# Nanobody design review: acyl-homoserine-lactone synthase

The target was acyl-homoserine-lactone synthase from Pseudomonadota.

Target sequence: MQVITGPAEVLPNNLYAKVAGYRHQVFVEQLGWALHTENGMESDQFDRADTVYVVAQDDNGHISGCARLLPTSRPYLLGEIFPQLLNGLAPPCSPEVWELSRFAAVDLNGQAKMPGQFSSSGARKLLEESVACAVSHGAKRLITVSPIGVERLLSRSEYHAHRAGPPMIIGGHPIFACWIDLD

Starting nanobody, numbered sequentially along the chain: EVQLLESGGGEVQPGGSLRLSCAASGFTISNYAMSWYRQAPGKQREWVSTISISGGTNYAESVKGRFTISRDNAKNTLYLQMSSLRAEDTAVYYCAKSNGFPFALFILSLNLHYWGQGTLVTVKP

Backbone model:
Amino acid sequence: MQVITGPAEVLPNNLYAKVAGYRHQVFVEQLGWALHTENGMESDQFDRADTVYVVAQDDNGHISGCARLLPTSRPYLLGEIFPQLLNGLAPPCSPEVWELSRFAAVDLNGQAKMPGQFSSSGARKLLEESVACAVSHGAKRLITVSPIGVERLLSRSEYHAHRAGPPMIIGGHPIFACWIDLD
Amino acid sequence: EVQLLESGGGEVQPGGSLRLSCAASGFTISNYAMSWYRQAPGKQREWVSTISISGGTNYAESVKGRFTISRDNAKNTLYLQMSSLRAEDTAVYYCAKSNGFPFALFILSLNLHYWGQGTLVTVKP
Repeated sequence: MQVITGPAEVLPNNLYAKVAGYRHQVFVEQLGWALHTENGMESDQFDRADTVYVVAQDDNGHISGCARLLPTSRPYLLGEIFPQLLNGLAPPCSPEVWELSRFAAVDLNGQAKMPGQFSSSGARKLLEESVACAVSHGAKRLITVSPIGVERLLSRSEYHAHRAGPPMIIGGHPIFACWIDLD
Repeated sequence: EVQLLESGGGEVQPGGSLRLSCAASGFTISNYAMSWYRQAPGKQREWVSTISISGGTNYAESVKGRFTISRDNAKNTLYLQMSSLRAEDTAVYYCAKSNGFPFALFILSLNLHYWGQGTLVTVKP
């Protein structure tokens, strides 16, 4: 797994388009999520010039994972779409707080010989690289909107994660706003 | 307790048809994206098809035009109608309930789906 990070304009030739295609294959085609798509690509209003991507590739150059980092000094998913998850608290707005979203480490080639182990190690490395990237941009904390149980997975990766508010049922799924402390 | 019970597998000649069923209990299938996956001998599971909460369908390229995913919400049952079957369709077929988040936020879990026990489809050479 090789990881490259940066805004779309600094990613190598066509890598952003491959990320948008990967997001469509994972979130829309396989997981069945109701997201905006165009020409086999998934993107939303938060895919903009200051958005930072973390892209994982396998040995053949195929996308094997992605993550999205958004500064909370600009509009972001939790603050704009899911502020109810903060239980009445104002959405964070700080150069030291970044949002992590669109995180997936799914092998679309279907060739993972040990899916649980591959997904676990791939997801762990992608998260480590996402954290390192956020820290390089001055982040001290990440905020996410996550399925319930994600804080248990993060604890196994030695991250200090805790709820920013109580879980809520949205679209039939229990989700919550989750802090990840990077220190 | 979430349970998924696949049935309808068996032996079939090339070009034949089968209909797989997946009876779900412990949850309401119309509240989740539901999928079929398959695993051929010596290979990893591969995605076959998904039906979304809204009823939209998607298919892997290898089965597009030959397989149809559907569901009966009153029976809480997922279906896969397979036609024009080929030897390469021989696999154990698994029904899957998505454990993913429908608003595309954050997926860290290895368990993107809850799985059934599978049903074997054998297409004779």

All structures and outcomes described here were computed from models of the binding interface, and none was measured.

## CDR3 positions 98 to 105

The first candidate, F101S+L105T, ranked better than the starting design and became the baseline. The binder's Phe101 had lain against target Trp33, Phe82, Val145 and Ile175, whereas the small serine rested against target His173. At binder position 105, threonine gave up leucine's contacts with target Leu77 and Val145, kept the backbone hydrogen bond to Arg102 and added another to Phe103. A β-branched residue may suit this strand-like pairing, although the candidate could not separate the effects of its two swaps.

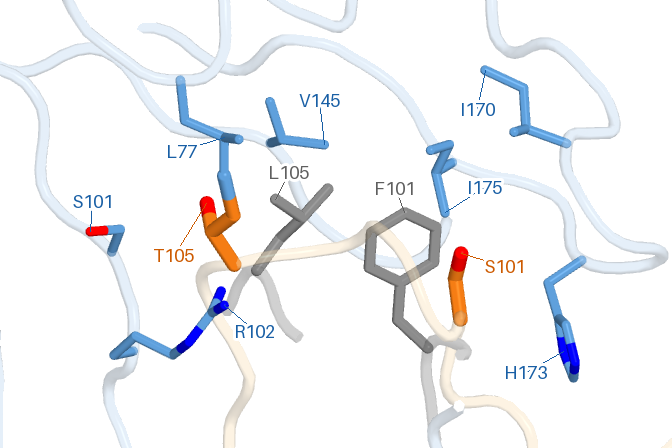
F101S+L105T near target Leu77, Arg102, Val145, His173 and Ile175, with old side chains in gray, new ones in orange and target residues in blue. Here and below, any dashes link polar atoms that lie close in one sampled model; only those that persist from model to model count as bonds in the text.

S98A+P102F was predicted to be deleterious and was dropped. In the baseline, the binder's Ser98 had grazed target Leu31, and its Pro102 had sat against target Trp33. The candidate could not be placed reliably on the target, so its new contacts were unknown. Replacing a rigid proline with a bulky aromatic residue may have disturbed the loop, but the lost serine hydroxyl could also have mattered.

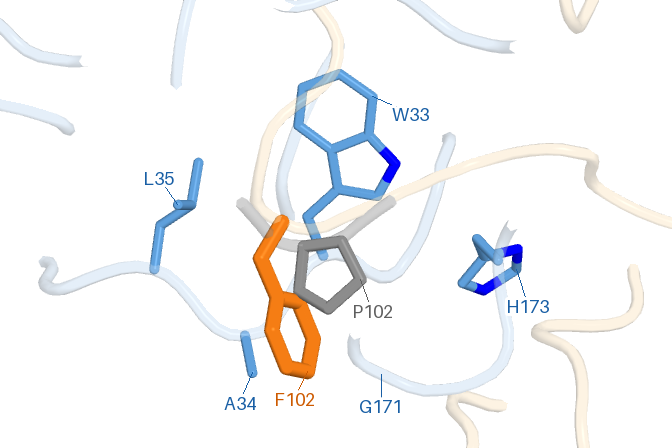
The P102F swap, with target Trp33, Ala34, Leu35 and His173.

Restoring leucine with T105L gave a poorer predicted binder, so Thr105 stayed. The threonine's backbone had paired with target Arg102 and Phe103, while the leucine version yielded no trustworthy binding arrangement. This single swap showed that threonine was preferred when the binder carried Ser101, perhaps because it favors an extended backbone.

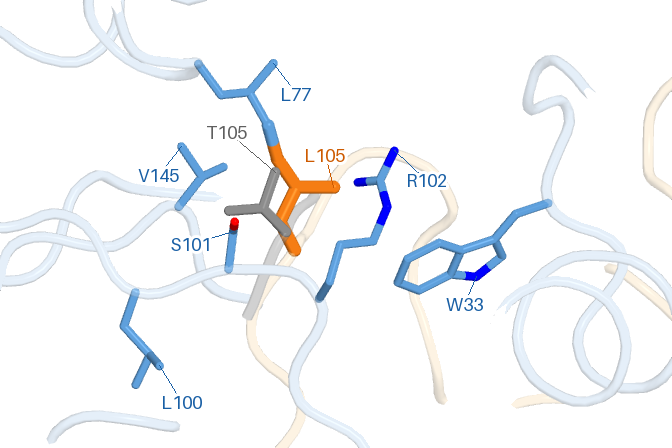
The T105L swap among target Trp33, Leu77, Leu100, Arg102 and Val145.

## CDR1 and the target's His173 and Gly32

Y32G was predicted to be neutral and was not kept. The binder's Tyr32 had leaned on target His173, which glycine only brushed. The backbone hydrogen bond between binder Ile107 and target Phe103 also disappeared. The unchanged ranking suggested that neither interaction was essential.

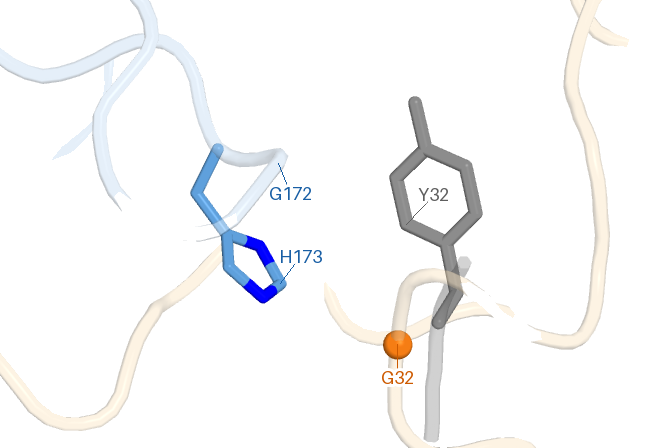
The Y32G swap beside target Gly172 and His173.

Y32D ranked about level with the baseline, which again stood. Aspartate replaced the ring's contact with target His173 by a hydrogen bond to the same residue. A carboxylate is a reasonable partner for histidine, but the cost of shedding water may have offset any gain.

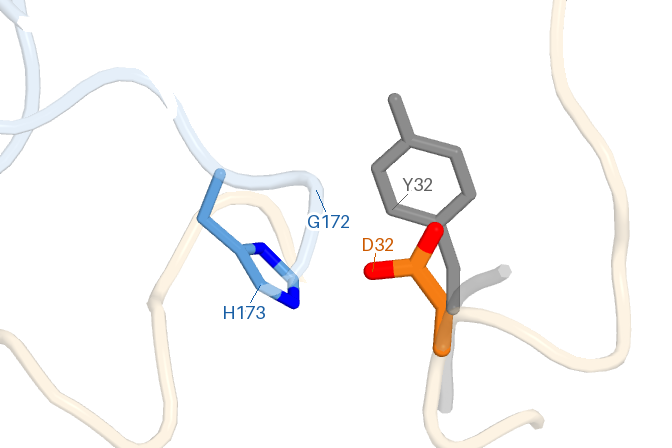
The Y32D swap, with target Gly172 and His173.

The pair Y32E+L110I made no appreciable difference to the ranking and was set aside. The binder's Glu32 only just reached target His173. Its Ile110 skimmed target Ser120, where leucine had had no consistent partner, and its Pro102 lost contact with target Trp33. Together with the glycine and aspartate results, this suggested that binder position 32 was tolerant of both size and charge.

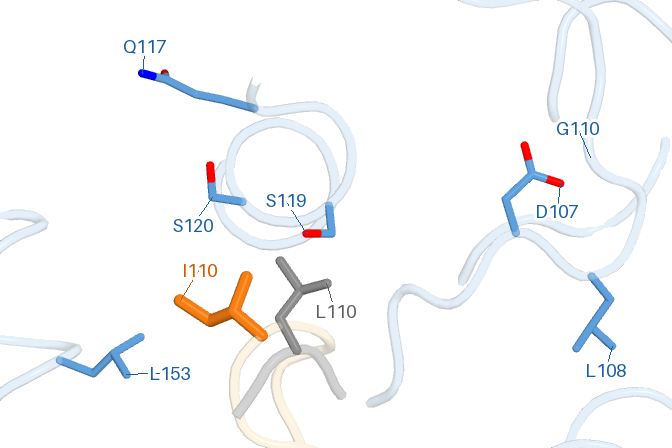
The L110I swap near target Gln117, Ser119, Ser120 and Leu153.

A33G produced a better predicted binder and was carried forward. Alanine and glycine both made only glancing contact with target Leu31 and Gly32, so the local contacts did not explain the gain. Elsewhere, binder Asn31 gained a backbone hydrogen bond to target His173, binder Arg45 met target Met114, and binder Trp47 hydrogen-bonded to the backbone of target Glu29. The binder's Trp47 and Thr50 both let go of target Gln30. Removing the methyl group may have let the nanobody settle differently against the target.

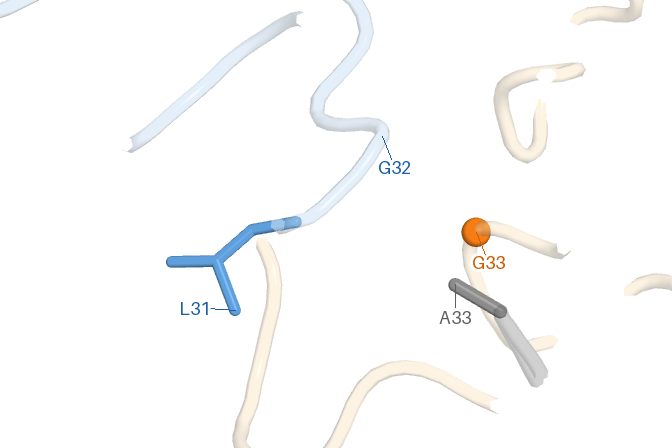
The A33G swap next to target Leu31 and Gly32.

## CDR2 and the CDR3 flank

S54E+N111M ranked worse, leaving the baseline unchanged. The binder's Glu54 made fuller contact with target Ala34 than serine had, and Met111 reached target Val150 and Leu153, where asparagine had held no stable contact. Binder Ser35, Trp47 and Thr50 gained contacts with target Gln30, while binder His113 lost its own. Also gone were the hydrogen bond from binder Trp47 to target Glu29 and the contact of binder Ile107 with target Phe118. The new hydrophobic contacts may have come at the expense of the overall fit, though neither swap could be blamed alone.

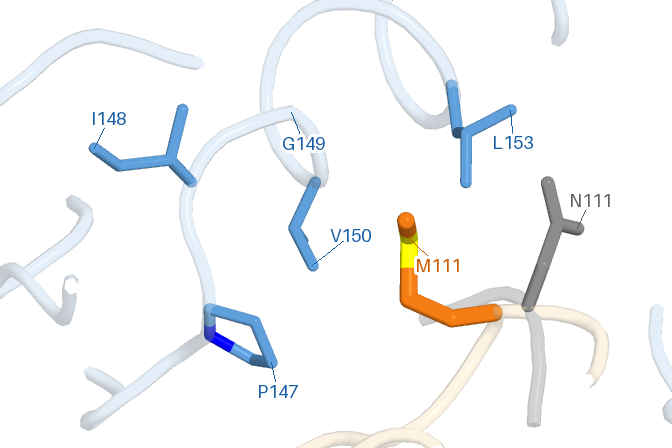
The N111M swap near target Pro147, Val150 and Leu153, with the old binder laid onto the new pose.

T50N was predicted to be strongly deleterious and was rejected. Like the binder's Thr50, asparagine touched target Glu29 and hydrogen-bonded to its backbone, and it added a bond to the backbone of target Val28. The only contact lost was between binder Phe106 and target Ile180. These changes did not account for so large a drop, although threonine's branched shape may better support the strand leading into CDR2.

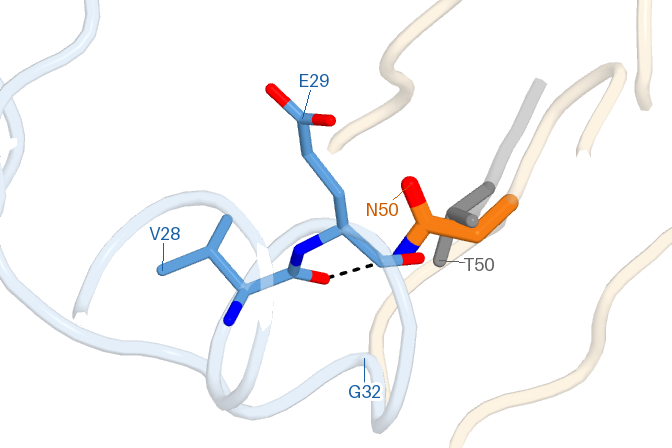
The T50N swap facing target Val28, Glu29 and Gly32.

## CDR3 and the target's hydrophobic surfaces

With A104L, the nanobody ranked worse, and alanine was retained. The binder's Ala104 had fitted against target Ser146 and Pro147, but leucine kept only Pro147. Binder Arg45 and Phe106 lost their respective contacts with target Met114 and Thr144, and binder Ile53 lost its backbone hydrogen bond to target Gly32. Such scattered losses suggested that the larger side chain had nudged the binder out of position.

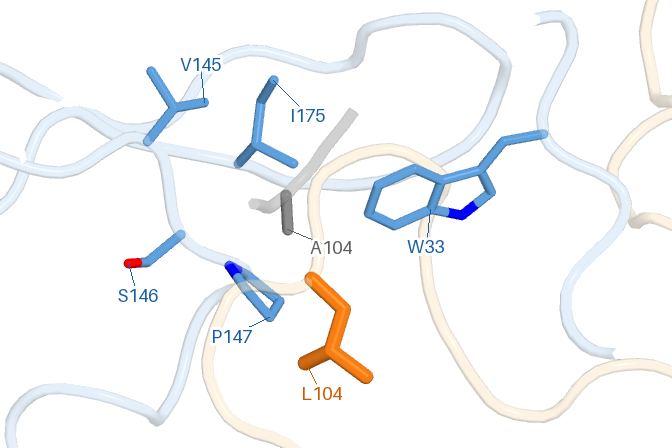
The A104L swap among target Trp33, Val145, Ser146 and Pro147.

L112W made a far poorer predicted binder and was discarded. The binder's Leu112 had nestled among target Leu31, Val106 and Gly116. Tryptophan kept these partners, added target Val26 and Phe118, and hydrogen-bonded to the backbone of Pro115 and Gly116. The added contacts did not explain the fall, but the indole may have been too large to fit without strain.

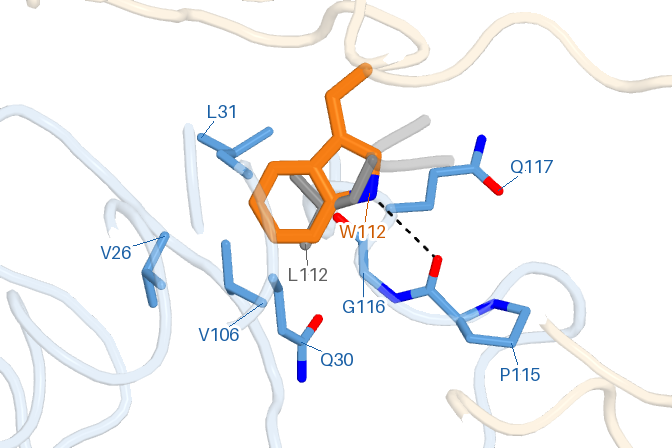
The L112W swap, with target Val26, Leu31, Val106, Pro115 and Gly116.

L108G ranked below the baseline and was not adopted. The binder's Leu108 had covered a hydrophobic patch formed by target Phe103, Leu153 and Leu154, whereas glycine merely grazed target Ala123. The neighboring binder residue, Ile107, traded target Phe118 for Leu31 and Ala104. The swap probably removed a nonpolar anchor and may also have loosened the loop.

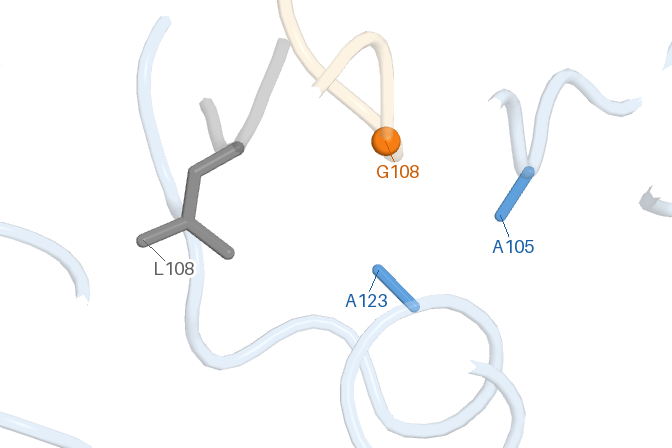
The L108G swap near target Ala105 and Ala123, with the old binder laid onto the new pose.

The prediction for L112F was deleterious, so the binder kept Leu112. Phenylalanine preserved leucine's contacts with target Leu31, Val106 and Gly116 and added Val26. Both aromatic replacements thus touched more of the target yet ranked worse, the larger one by more. That pattern suggested a site with limited room, better matched by leucine.

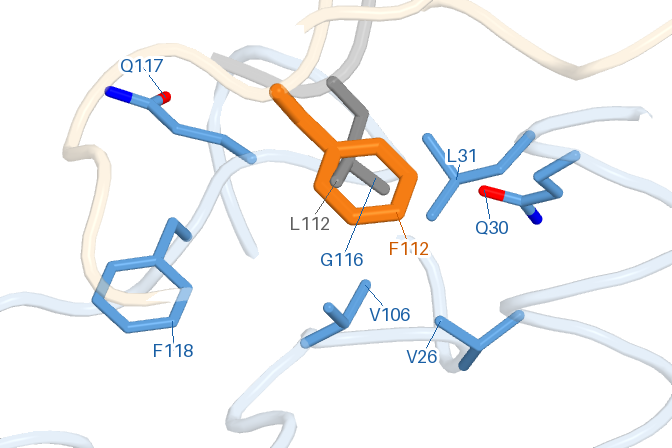
The L112F swap among target Val26, Leu31, Val106 and Gly116.

## CDR3 at the target's Phe118 and His173 loops

L110Y was predicted to be beneficial and entered the baseline. The binder's Leu110 had only brushed target Phe118, while Tyr110 formed a backbone-to-backbone hydrogen bond with it. Meanwhile, the backbone bond between binder Ile107 and target Phe103 was lost. Because the new bond did not involve the tyrosine hydroxyl, the benefit may have come from how the aromatic residue positioned the loop.

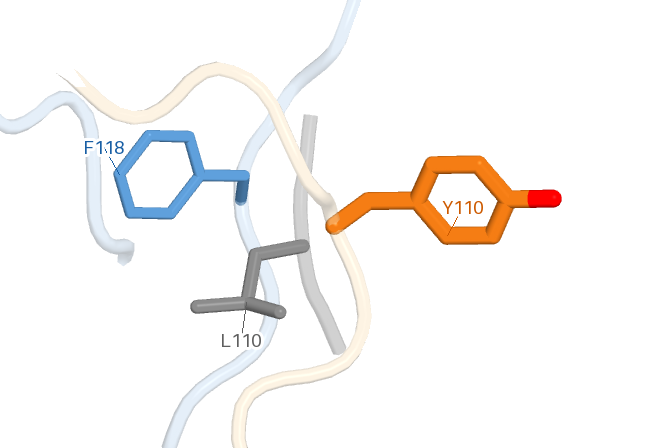
The L110Y swap beside target Phe118.

S101P ranked better than that baseline and was kept. The binder's Ser101 had rested against target His173 alone. Proline retained that contact, added target Pro147 and Ile175, and made a backbone hydrogen bond to target Trp33. Binder Ser52 and Ile53 lost their contacts with target Gly32, and binder Ala104 lost target Pro147. The compact ring plausibly supplied nonpolar surface while holding the loop in a suitable shape.

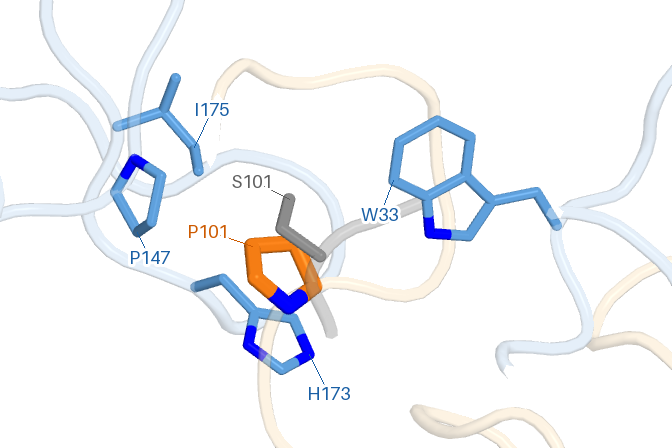
The S101P swap, with target Trp33, Pro147, His173 and Ile175.

## The whole interface

The S101P candidate was the best overall. It carried A33G+F101P+L105T+L110Y relative to the start, ranked far better than that design and had a confidently predicted interface.

Final sequence: EVQLLESGGGEVQPGGSLRLSCAASGFTISNYGMSWYRQAPGKQREWVSTISISGGTNYAESVKGRFTISRDNAKNTLYLQMSSLRAEDTAVYYCAKSNGPPFATFILSYNLHYWGQGTLVTVKP

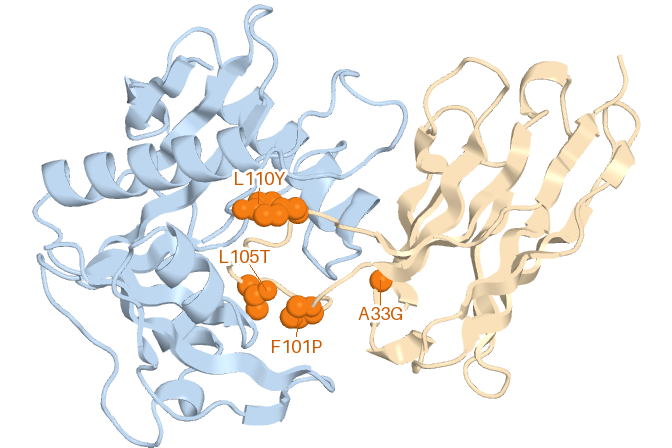
The whole final complex, with the target in pale blue, the binder in pale orange and the side chains that differ from the start as orange spheres.

The predictions favored a binder whose CDR3 combined backbone pairing with well-fitted nonpolar side chains. In the final model, binder Phe106, Tyr110 and Leu112 paired with the backbones of target Val145, Phe118 and Gly116, respectively. Binder Phe106, which was never varied, also lay against target Leu100, Phe103, Thr144 and Val150. Outside CDR3, the binder's Trp47 and Thr50 held target Glu29, while its Arg45 and Trp115 met target Met114 and Pro115.

Among the binder residues compared, the models preferred glycine at 33, threonine at 50 and 105, proline at 101, a small alanine at 104, leucine at 108 and 112, and tyrosine at 110. Position 32 appeared permissive. They disfavored asparagine at 50, extra bulk at 104, loss of the side chain at 108 and aromatic rings at 112, along with the pairs S98A+P102F and S54E+N111M. Added contacts alone were a poor guide to predicted binding, which seemed to depend more on side-chain fit and loop shape.